A binder for this site on a phosphotransferase from Gammaproteobacteria faces a mixed chemical problem. A helix and a neighbouring strand expose leucine, valine and tryptophan side chains alongside arginine and several acidic residues, so covering the nonpolar surface also means accommodating the charges around it. Here the binder was a nanobody of 114 residues. All structures and binding outcomes described below were computed rather than measured.

Target sequence: MCLLEAVLAWDEQTIRCTTDSHRDPRNPLRSDERLSALHLCEYGAQAMAVHGGLLARLEHGGTAAPGMLAALREVEFAVERIDDIEGPLTVVAHKKIVGPTGWLYEFEVAAGARWLARGRVSVIRP

Starting nanobody: QVQLVESGGGLVQAGGSLRLSCAASGSLEDVLILGWYRQAPGKQRELVAAISSQGKLRYADSVKGRFTLSRDNAKNTVYLQMNSLKPEDTAVYYCNVIEWGDYWGQGTQVTVSS

In silico complex, binder last:
Amino acid sequence: MCLLEAVLAWDEQTIRCTTDSHRDPRNPLRSDERLSALHLCEYGAQAMAVHGGLLARLEHGGTAAPGMLAALREVEFAVERIDDIEGPLTVVAHKKIVGPTGWLYEFEVAAGARWLARGRVSVIRP
Amino acid sequence: QVQLVESGGGLVQAGGSLRLSCAASGSLEDVLILGWYRQAPGKQRELVAAISSQGKLRYADSVKGRFTLSRDNAKNTVYLQMNSLKPEDTAVYYCNVIEWGDYWGQGTQVTVSS
């Protein structure tokens, strides 16, 4: 399920996405009519995946190489739930480290100036 | 949803030139990547030339200096100027646009005879 709705900007290091899906009552991540802020990690991971796809297309005309999500680390949340947050979310992912075994992204999620979550996502190459 | 229609392909002698056009059904101003790809018989589709929304240009090494990617946003059209054509450039050329979706044209045949 795609939680993101548009890309606002991107380059070889960074992608910025936007979405209102946290307010959609049909969001498949809801439990008991609430959307936990823990799911902001999935928003971050999806931004990373979109970025990887765009890079692959630009660099060699292909699609994103298969990769395995290896870890979520240093995850912090400013809120407990997000279904009631007004306005769109902005999801930013920054590519940080490229190595022979994989790469590392940092992500941030905000609503306007209101910081909601951040963390690190690592991917390993198969 | 974006529809793409390529034109300008054909048969040309080695050393000649062609200009491919790709007409888009909608605005190209918000696209994330746009460009040209080609596929020769029995080979995988490969990048020819692409540009990102931030203006980053990429050309395949085999076409650098000979091919030029350009666009006219007012006409929603992408161009590929192909000069100094070689038989190795023979392929079906496809226009590609990534907006939110990934859209491809039907392709236009380029055949370079020796």
């Amino acid at each position: 399920m795609c939680l993101l709705e548009a890309v606002l900007a991107w380059d070889e290091q960074t992608i910025r996405c936007t979405t209102d899906s946290h307010r959609d009552p049909r969001n498949p991540l809801r439990s008991d009519e609430r959307l936990s802020a823990l799911h902001l990690c999935e928003y971050g991971a999806q931004a990373m995946a979109v970025h990887g796809g765009l890079l692959a297309r630009l660099e060699h005309g292909g699609t994103a190489a298969p990769g395995m999500l290896a870890a979520l680390r240093e995850v912090e949340f400013a809120v407990e739930r997000i279904d009631d947050i007004e306005g769109p979310l902005t999801v930013v992912a920054h590519k940080k480290i490229v190595g022979p075994t994989g790469w590392l992204y940092e992500f941030e999620v905000a609503a306007g100036a209101r910081w909601l979550a951040r963390g690190r996502v690592s991917v390993i190459r198969p | 949803q974006v529809q793409l229609v390529e034109s300008g392909g054909g048969l040309v002698q080695a050393g000649g030139s062609l200009r491919l056009s790709c007409a888009a059904s909608g605005s190209l101003e918000d696209v994330l990547i746009l460009g040209w790809y080609r596929q020769a018989p029995g080979k995988q589709r490969e990048l020819v030339a692409a540009i990102s929304s931030q203006g980053k240009l990429r050309y395949a090494d085999s076409v650098k200096g000979r091919f030029t990617l350009s666009r006219d946003n007012a006409k929603n059209t992408v161009y590929l100027q192909m000069n100094s054509l070689k038989p190795e450039d023979t392929a079906v050329y496809y226009c590609n646009v990534i907006e939110w979706g990934d859209y491809w044209g039907q392709g236009t045949q380029v055949t370079v005879s020796s």

Residues were numbered sequentially along each chain, without an antibody numbering scheme. Each trial made one change to the current lead, which at first was the starting nanobody.

## Trial 1

In the binder's CDR1, Leu32 was changed to Val. The leucine had rested against target Val7, Trp10 and Leu54, with a backbone hydrogen bond to Trp10. The variant was a far poorer predicted binder and could not be placed reliably on the target. The shorter valine probably failed to span the gap between strand and helix.

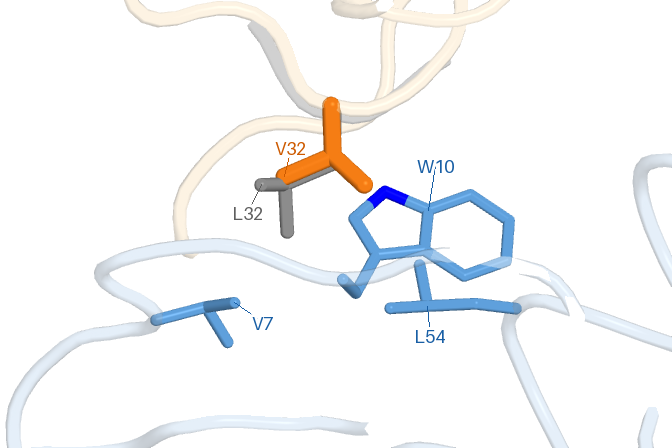
Leu32 to Val, overlaid on the earlier pose near target Val7, Trp10 and Leu54, with the old side chain gray, the new one orange and target residues blue. Throughout, dashed lines are the polar contacts of just the one model drawn; the text goes by what most predictions agree on, which may be fewer bonds.

## Trial 2

Ile98 to Phe altered a CDR3 residue that lay against Leu54 and Arg57 of the target helix. This was predicted to be severely damaging. No dependable model of the complex emerged, perhaps because a rigid ring needed more room than the helix allowed.

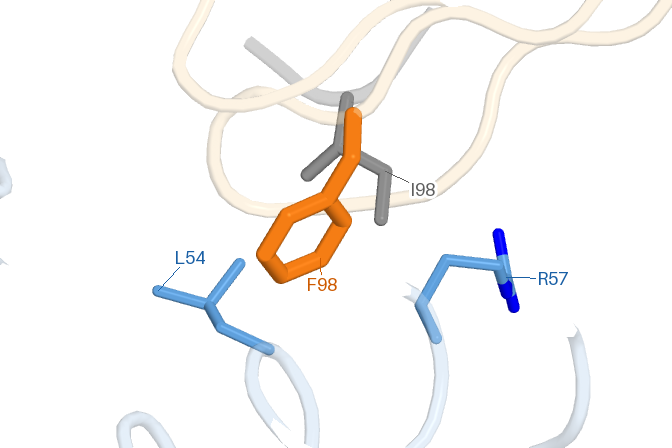
Ile98 to Phe, overlaid on the earlier pose beside target Leu54 and Arg57.

## Trial 3

Binder Asp102, in CDR3, formed a salt bridge with target Arg57 and was changed to Thr. The variant was predicted to bind much more weakly, and its position was uncertain. Threonine can form hydrogen bonds, but the arginine likely required a negatively charged partner.

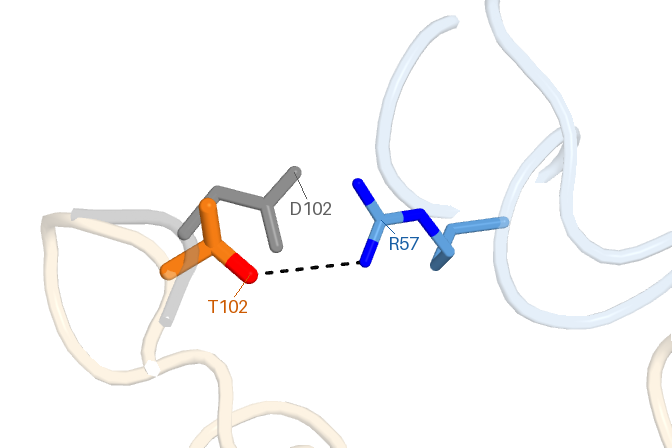
Asp102 to Thr, shown with target Arg57.

## Trial 4

The same partner of target Arg57 was next changed from Asp102 to Glu. The result was a better predicted binder and became the current lead. Glu102 kept the salt bridge, and its extra methylene may have allowed a more comfortable geometry. Elsewhere, binder Leu47 gained contact with target Gly61, while Tyr37 lost its packing against Arg57, Asn96 its hydrogen bond to Arg57, and Ile98 its contact with Leu54.

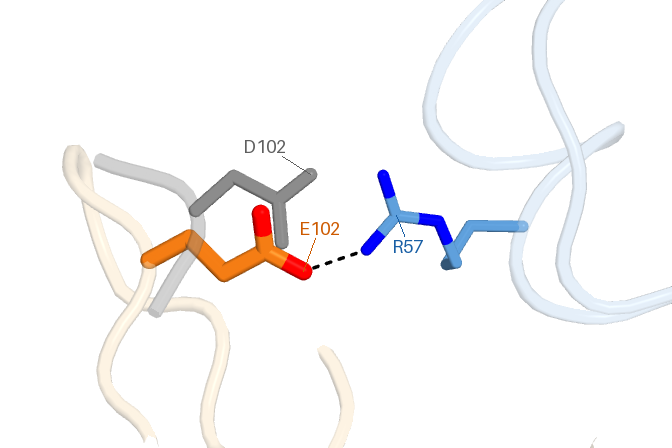
Asp102 to Glu, shown with target Arg57.

## Trial 5

Asn96 to Glu replaced a CDR3 residue that now only grazed target Arg57. The change was predicted to be harmful and was dropped, even though Glu96 formed a salt bridge with that arginine. With Glu102 already paired there, a second carboxylate may have brought more repulsion and desolvation cost than attraction.

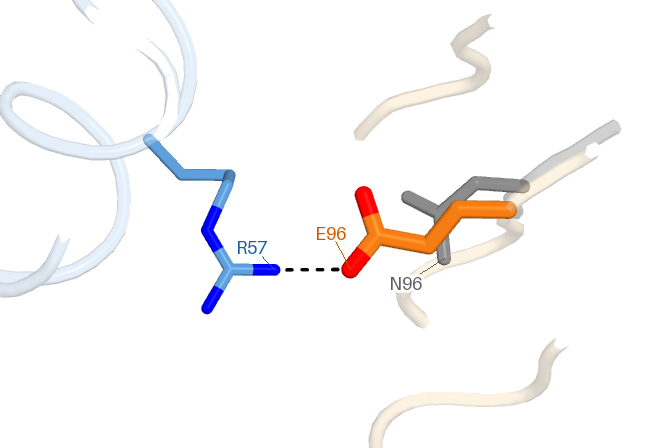
Asn96 to Glu, shown with target Arg57.

## Trial 6

In CDR2, binder Arg58 was changed to Leu. The arginine leaned on target Leu58 in the current lead and had also paired with target Glu12 in the starting model. The change was predicted to be strongly deleterious, leaving no trustworthy pose. Nonpolar character alone evidently fell short, possibly because a positive charge suited the nearby target acids.

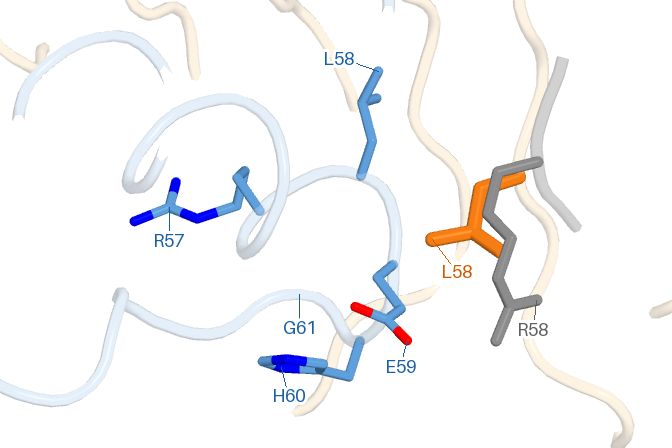
Binder Arg58 to Leu, shown with target Arg57, Leu58, Glu59, His60 and Gly61.

## Trial 7

Binder Arg58, the neighbour of target Leu58, was then changed to Val. This variant was predicted to bind more weakly than the current lead. Valine still touched Leu58, and binder Asn96 regained its hydrogen bond to Arg57, but the lost charge may have outweighed both. The contacts did not explain why valine cost less than leucine.

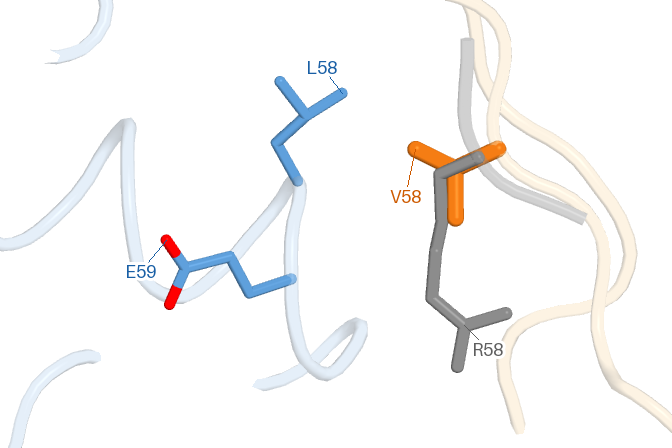
Binder Arg58 to Val, shown with target Leu58 and Glu59.

## Trial 8

Trp100 to Tyr changed a CDR3 residue that spread across target Cys2, Leu4, Glu5, Ala6, Val7 and Val50. A poorer predicted binder resulted. Tyrosine reached only Cys2 and Val7, suggesting that this broad patch needed the larger indole ring.

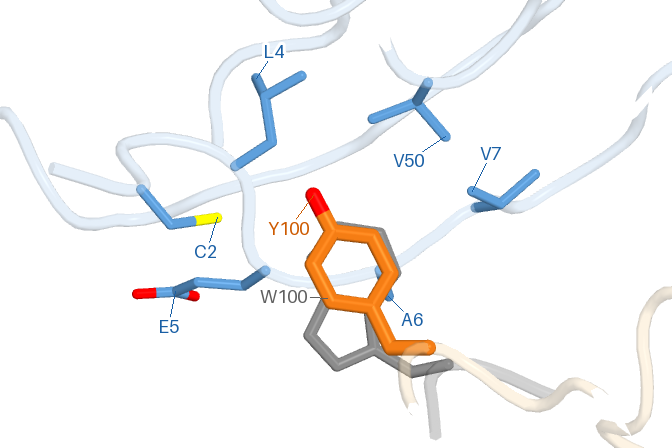
Trp100 to Tyr, shown with target Cys2, Leu4, Glu5, Ala6, Val7 and Val50.

## Trial 9

Ser52, a CDR2 residue nestled against target Trp10 and Leu58, was changed to Gly. This was predicted to be deleterious. Glycine made only faint contact with either residue, so the change probably left a small gap and may also have loosened the loop.

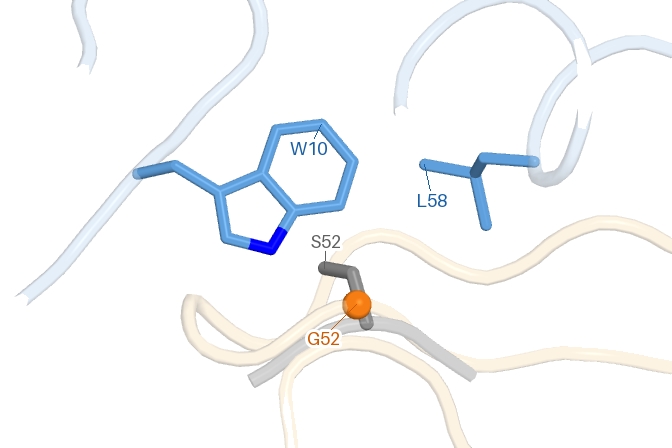
Ser52 to Gly, shown with target Trp10 and Leu58.

## Trial 10

Binder Ile98, which now rested against target Arg57, was changed to Trp. The prediction was for much weaker binding, with no well-defined complex. Together with the phenylalanine result, this suggested too little space beside the helix for an aromatic side chain.

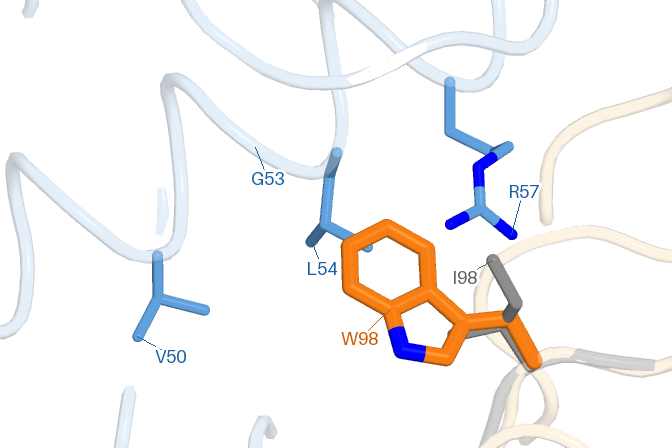
Ile98 to Trp, overlaid on the earlier pose near target Val50, Gly53, Leu54 and Arg57.

## Trial 11

Binder Arg58 to Gly removed the side chain that lay against target Leu58. The change was predicted to be very harmful, and the binder could not be positioned with confidence. Glycine offered neither packing nor charge, and both probably contributed at this position.

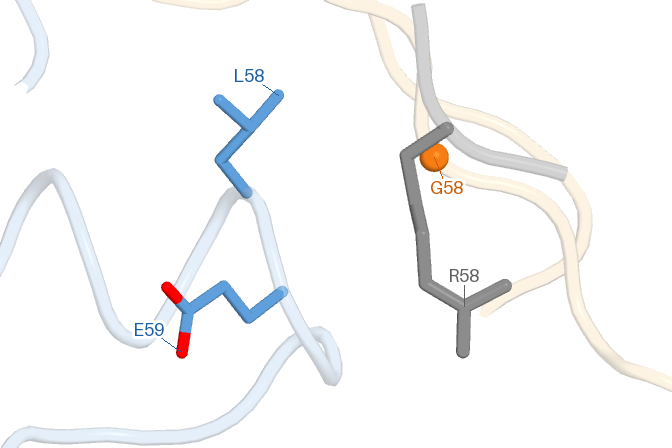
Binder Arg58 to Gly, shown with target Leu58 and Glu59.

## Trial 12

Ser53 in CDR2, which hydrogen-bonded to target Trp10, was changed to Asn. The variant was a poorer predicted binder than the current lead. Asparagine also hydrogen-bonded to Trp10, so the contacts gave no clear reason for the decline.

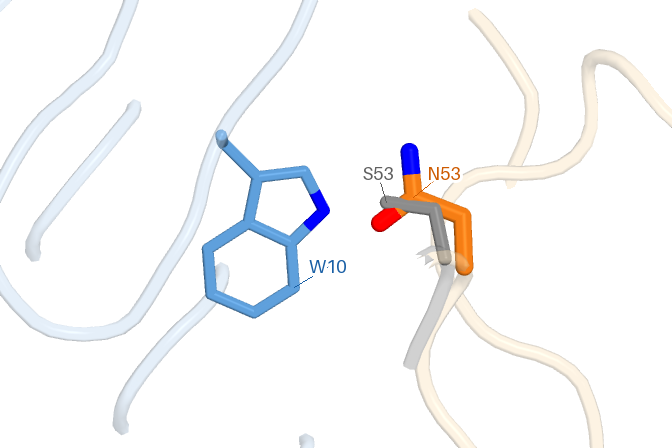
Ser53 to Asn, shown with target Trp10.

## Trial 13

Gln54 to Asp altered a CDR2 residue that only brushed target Trp10 and Asp11. It was predicted to be highly damaging, and no reliable pose was found. A carboxylate close to target Asp11 and Glu12 would likely have been repelled, which showed how a marginal position could still matter.

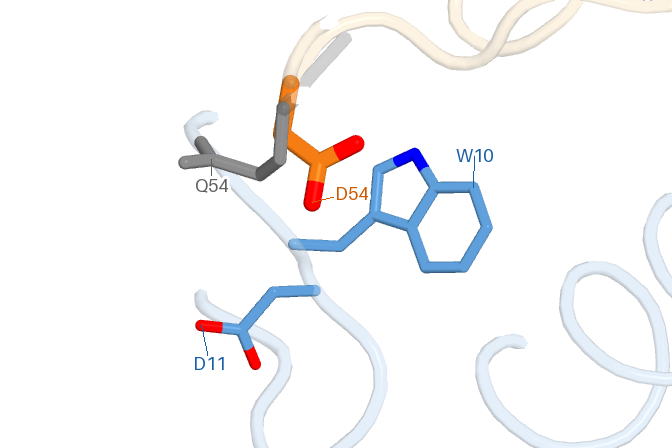
Gln54 to Asp, shown with target Trp10 and Asp11.

## Trial 14

Binder Glu102, the salt-bridge partner of target Arg57, was changed to Gly. The variant was predicted to bind far more weakly and had no dependable pose. Both acids had supported a complex here and neither uncharged residue had, pointing to the charge pair as an anchor.

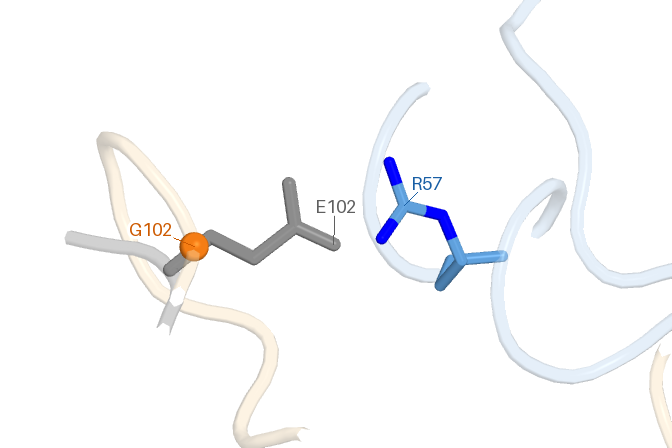
Glu102 to Gly, overlaid on the earlier pose beside target Arg57.

## Trial 15

Binder Ser52 to Asp placed an acid where serine had touched target Trp10 and Leu58. This gave a much poorer predicted binder, whose placement was unresolved. Burying a larger, charged group against these nonpolar side chains was probably costly; with the glycine result, it suggested a snug fit for serine.

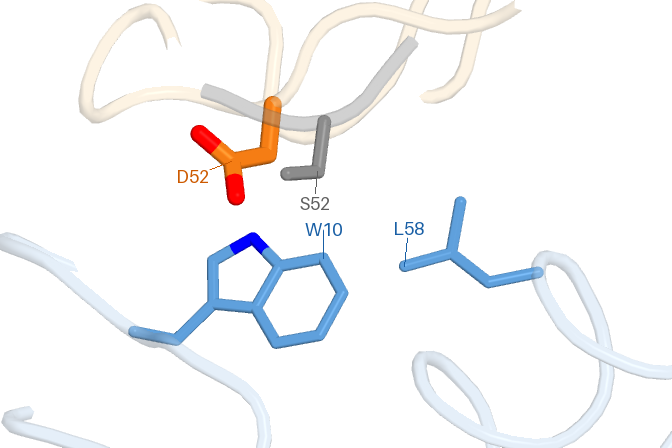
Ser52 to Asp, shown with target Trp10 and Leu58.

## Trial 16

Binder Ser53, with its hydrogen bond to target Trp10, was changed to Ile. The change was predicted to be severely deleterious. No credible complex was obtained, perhaps because isoleucine's branch next to the backbone crowded the strand or strained the loop.

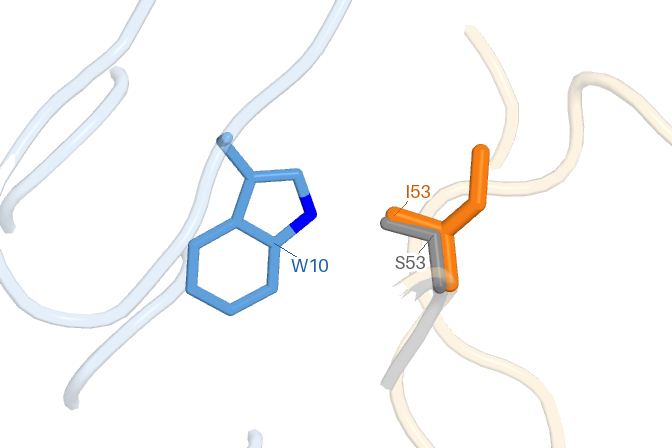
Ser53 to Ile, shown with target Trp10.

## Trial 17

Binder Ser53 to Met again replaced the hydroxyl-bearing residue that bonded to target Trp10. This variant was predicted to bind more tightly and became the current lead. Methionine gave up the hydrogen bond and lay against Ala9 and Trp10. Its flexible, unbranched chain could plausibly follow the strand in a way that branched isoleucine and polar asparagine could not.

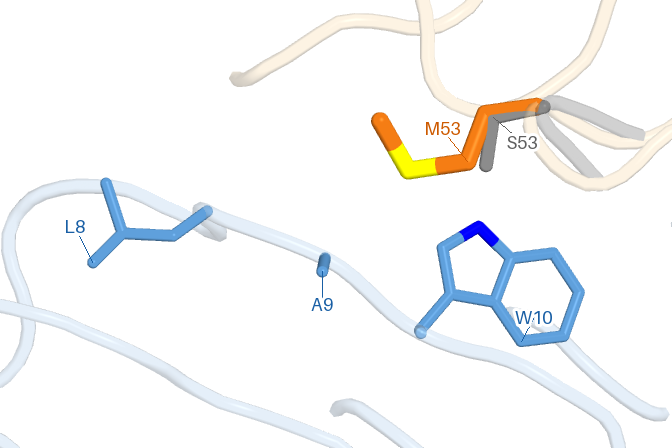
Ser53 to Met, shown with target Leu8, Ala9 and Trp10.

## Trial 18

In CDR2, Lys56 was changed to Leu. The lysine had been in contact with target Glu12 and Leu58. The change was predicted to be harmful and was not kept. Leucine touched the same residues, but binder Gln54 lost contact with Asp11. Removing a positive charge from beside Glu12 may have been the main cost.

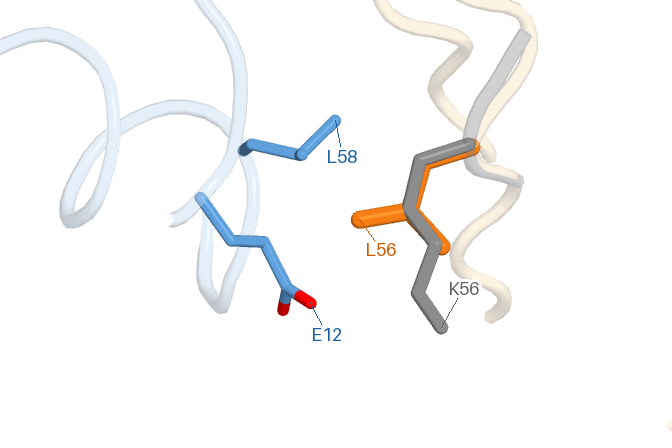
Lys56 to Leu, shown with target Glu12 and Leu58.

## Trial 19

Binder Gln54, which now sat against target Asp11, was changed to Trp. This was predicted to be advantageous and was carried forward. Tryptophan extended over Trp10, Asp11, Glu12 and Leu58, although binder Ser52 lost contact with Trp10. The large, neutral ring probably covered more surface without the repulsion suspected for aspartate.

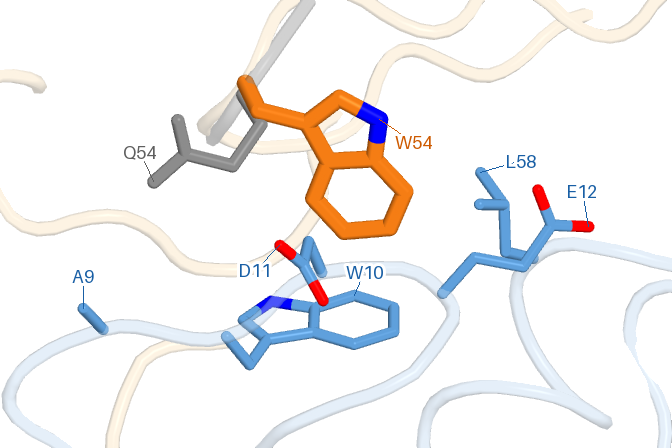
Gln54 to Trp, shown with target Ala9, Trp10, Asp11, Glu12 and Leu58.

## The resulting design

The best design combined Asp102 to Glu, Ser53 to Met and Gln54 to Trp. It was a far better predicted binder than the starting nanobody, and its interface was modelled with confidence.

Final sequence: QVQLVESGGGLVQAGGSLRLSCAASGSLEDVLILGWYRQAPGKQRELVAAISMWGKLRYADSVKGRFTLSRDNAKNTVYLQMNSLKPEDTAVYYCNVIEWGEYWGQGTQVTVSS

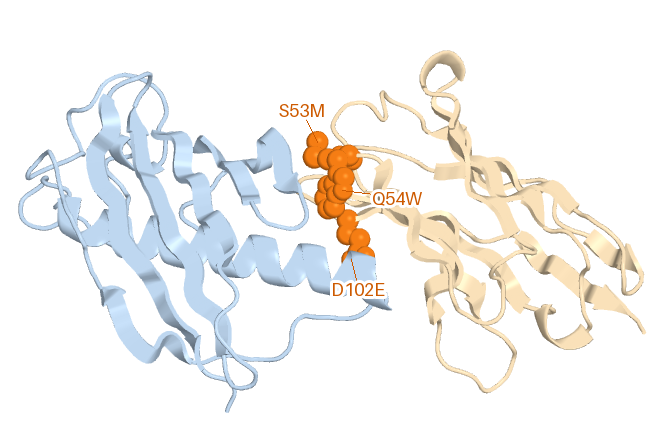
The final complex, with the target pale blue, the binder pale orange and the side chains that differ from the start as orange spheres.

## What the predictions favored

The predictions favored broad nonpolar coverage of the strand and helix. Binder Leu32 bridged target Val7, Trp10 and Leu54, and Trp100 covered Cys2 and Leu4 through Val7; smaller replacements did worse at both. Flexible Met53 suited target Ala9 and Trp10, and a large aromatic at binder position 54 reached from Trp10 to Leu58. Tighter positions preferred a small, neutral serine at 52 and isoleucine at 98. Binder Ile33, Tyr37 and Leu47 also made contact but were never varied.

Around this core, the predictions favored complementary charges: an acid at binder position 102, preferably glutamate, for target Arg57, and the basic Lys56 and Arg58 near the target's acids. In the final model, binder Arg58 formed salt bridges with Glu12 and Glu59. They argued against removing those charges, adding acids at binder positions 52, 54 or 96, placing aromatics at 98, or using isoleucine or asparagine at 53.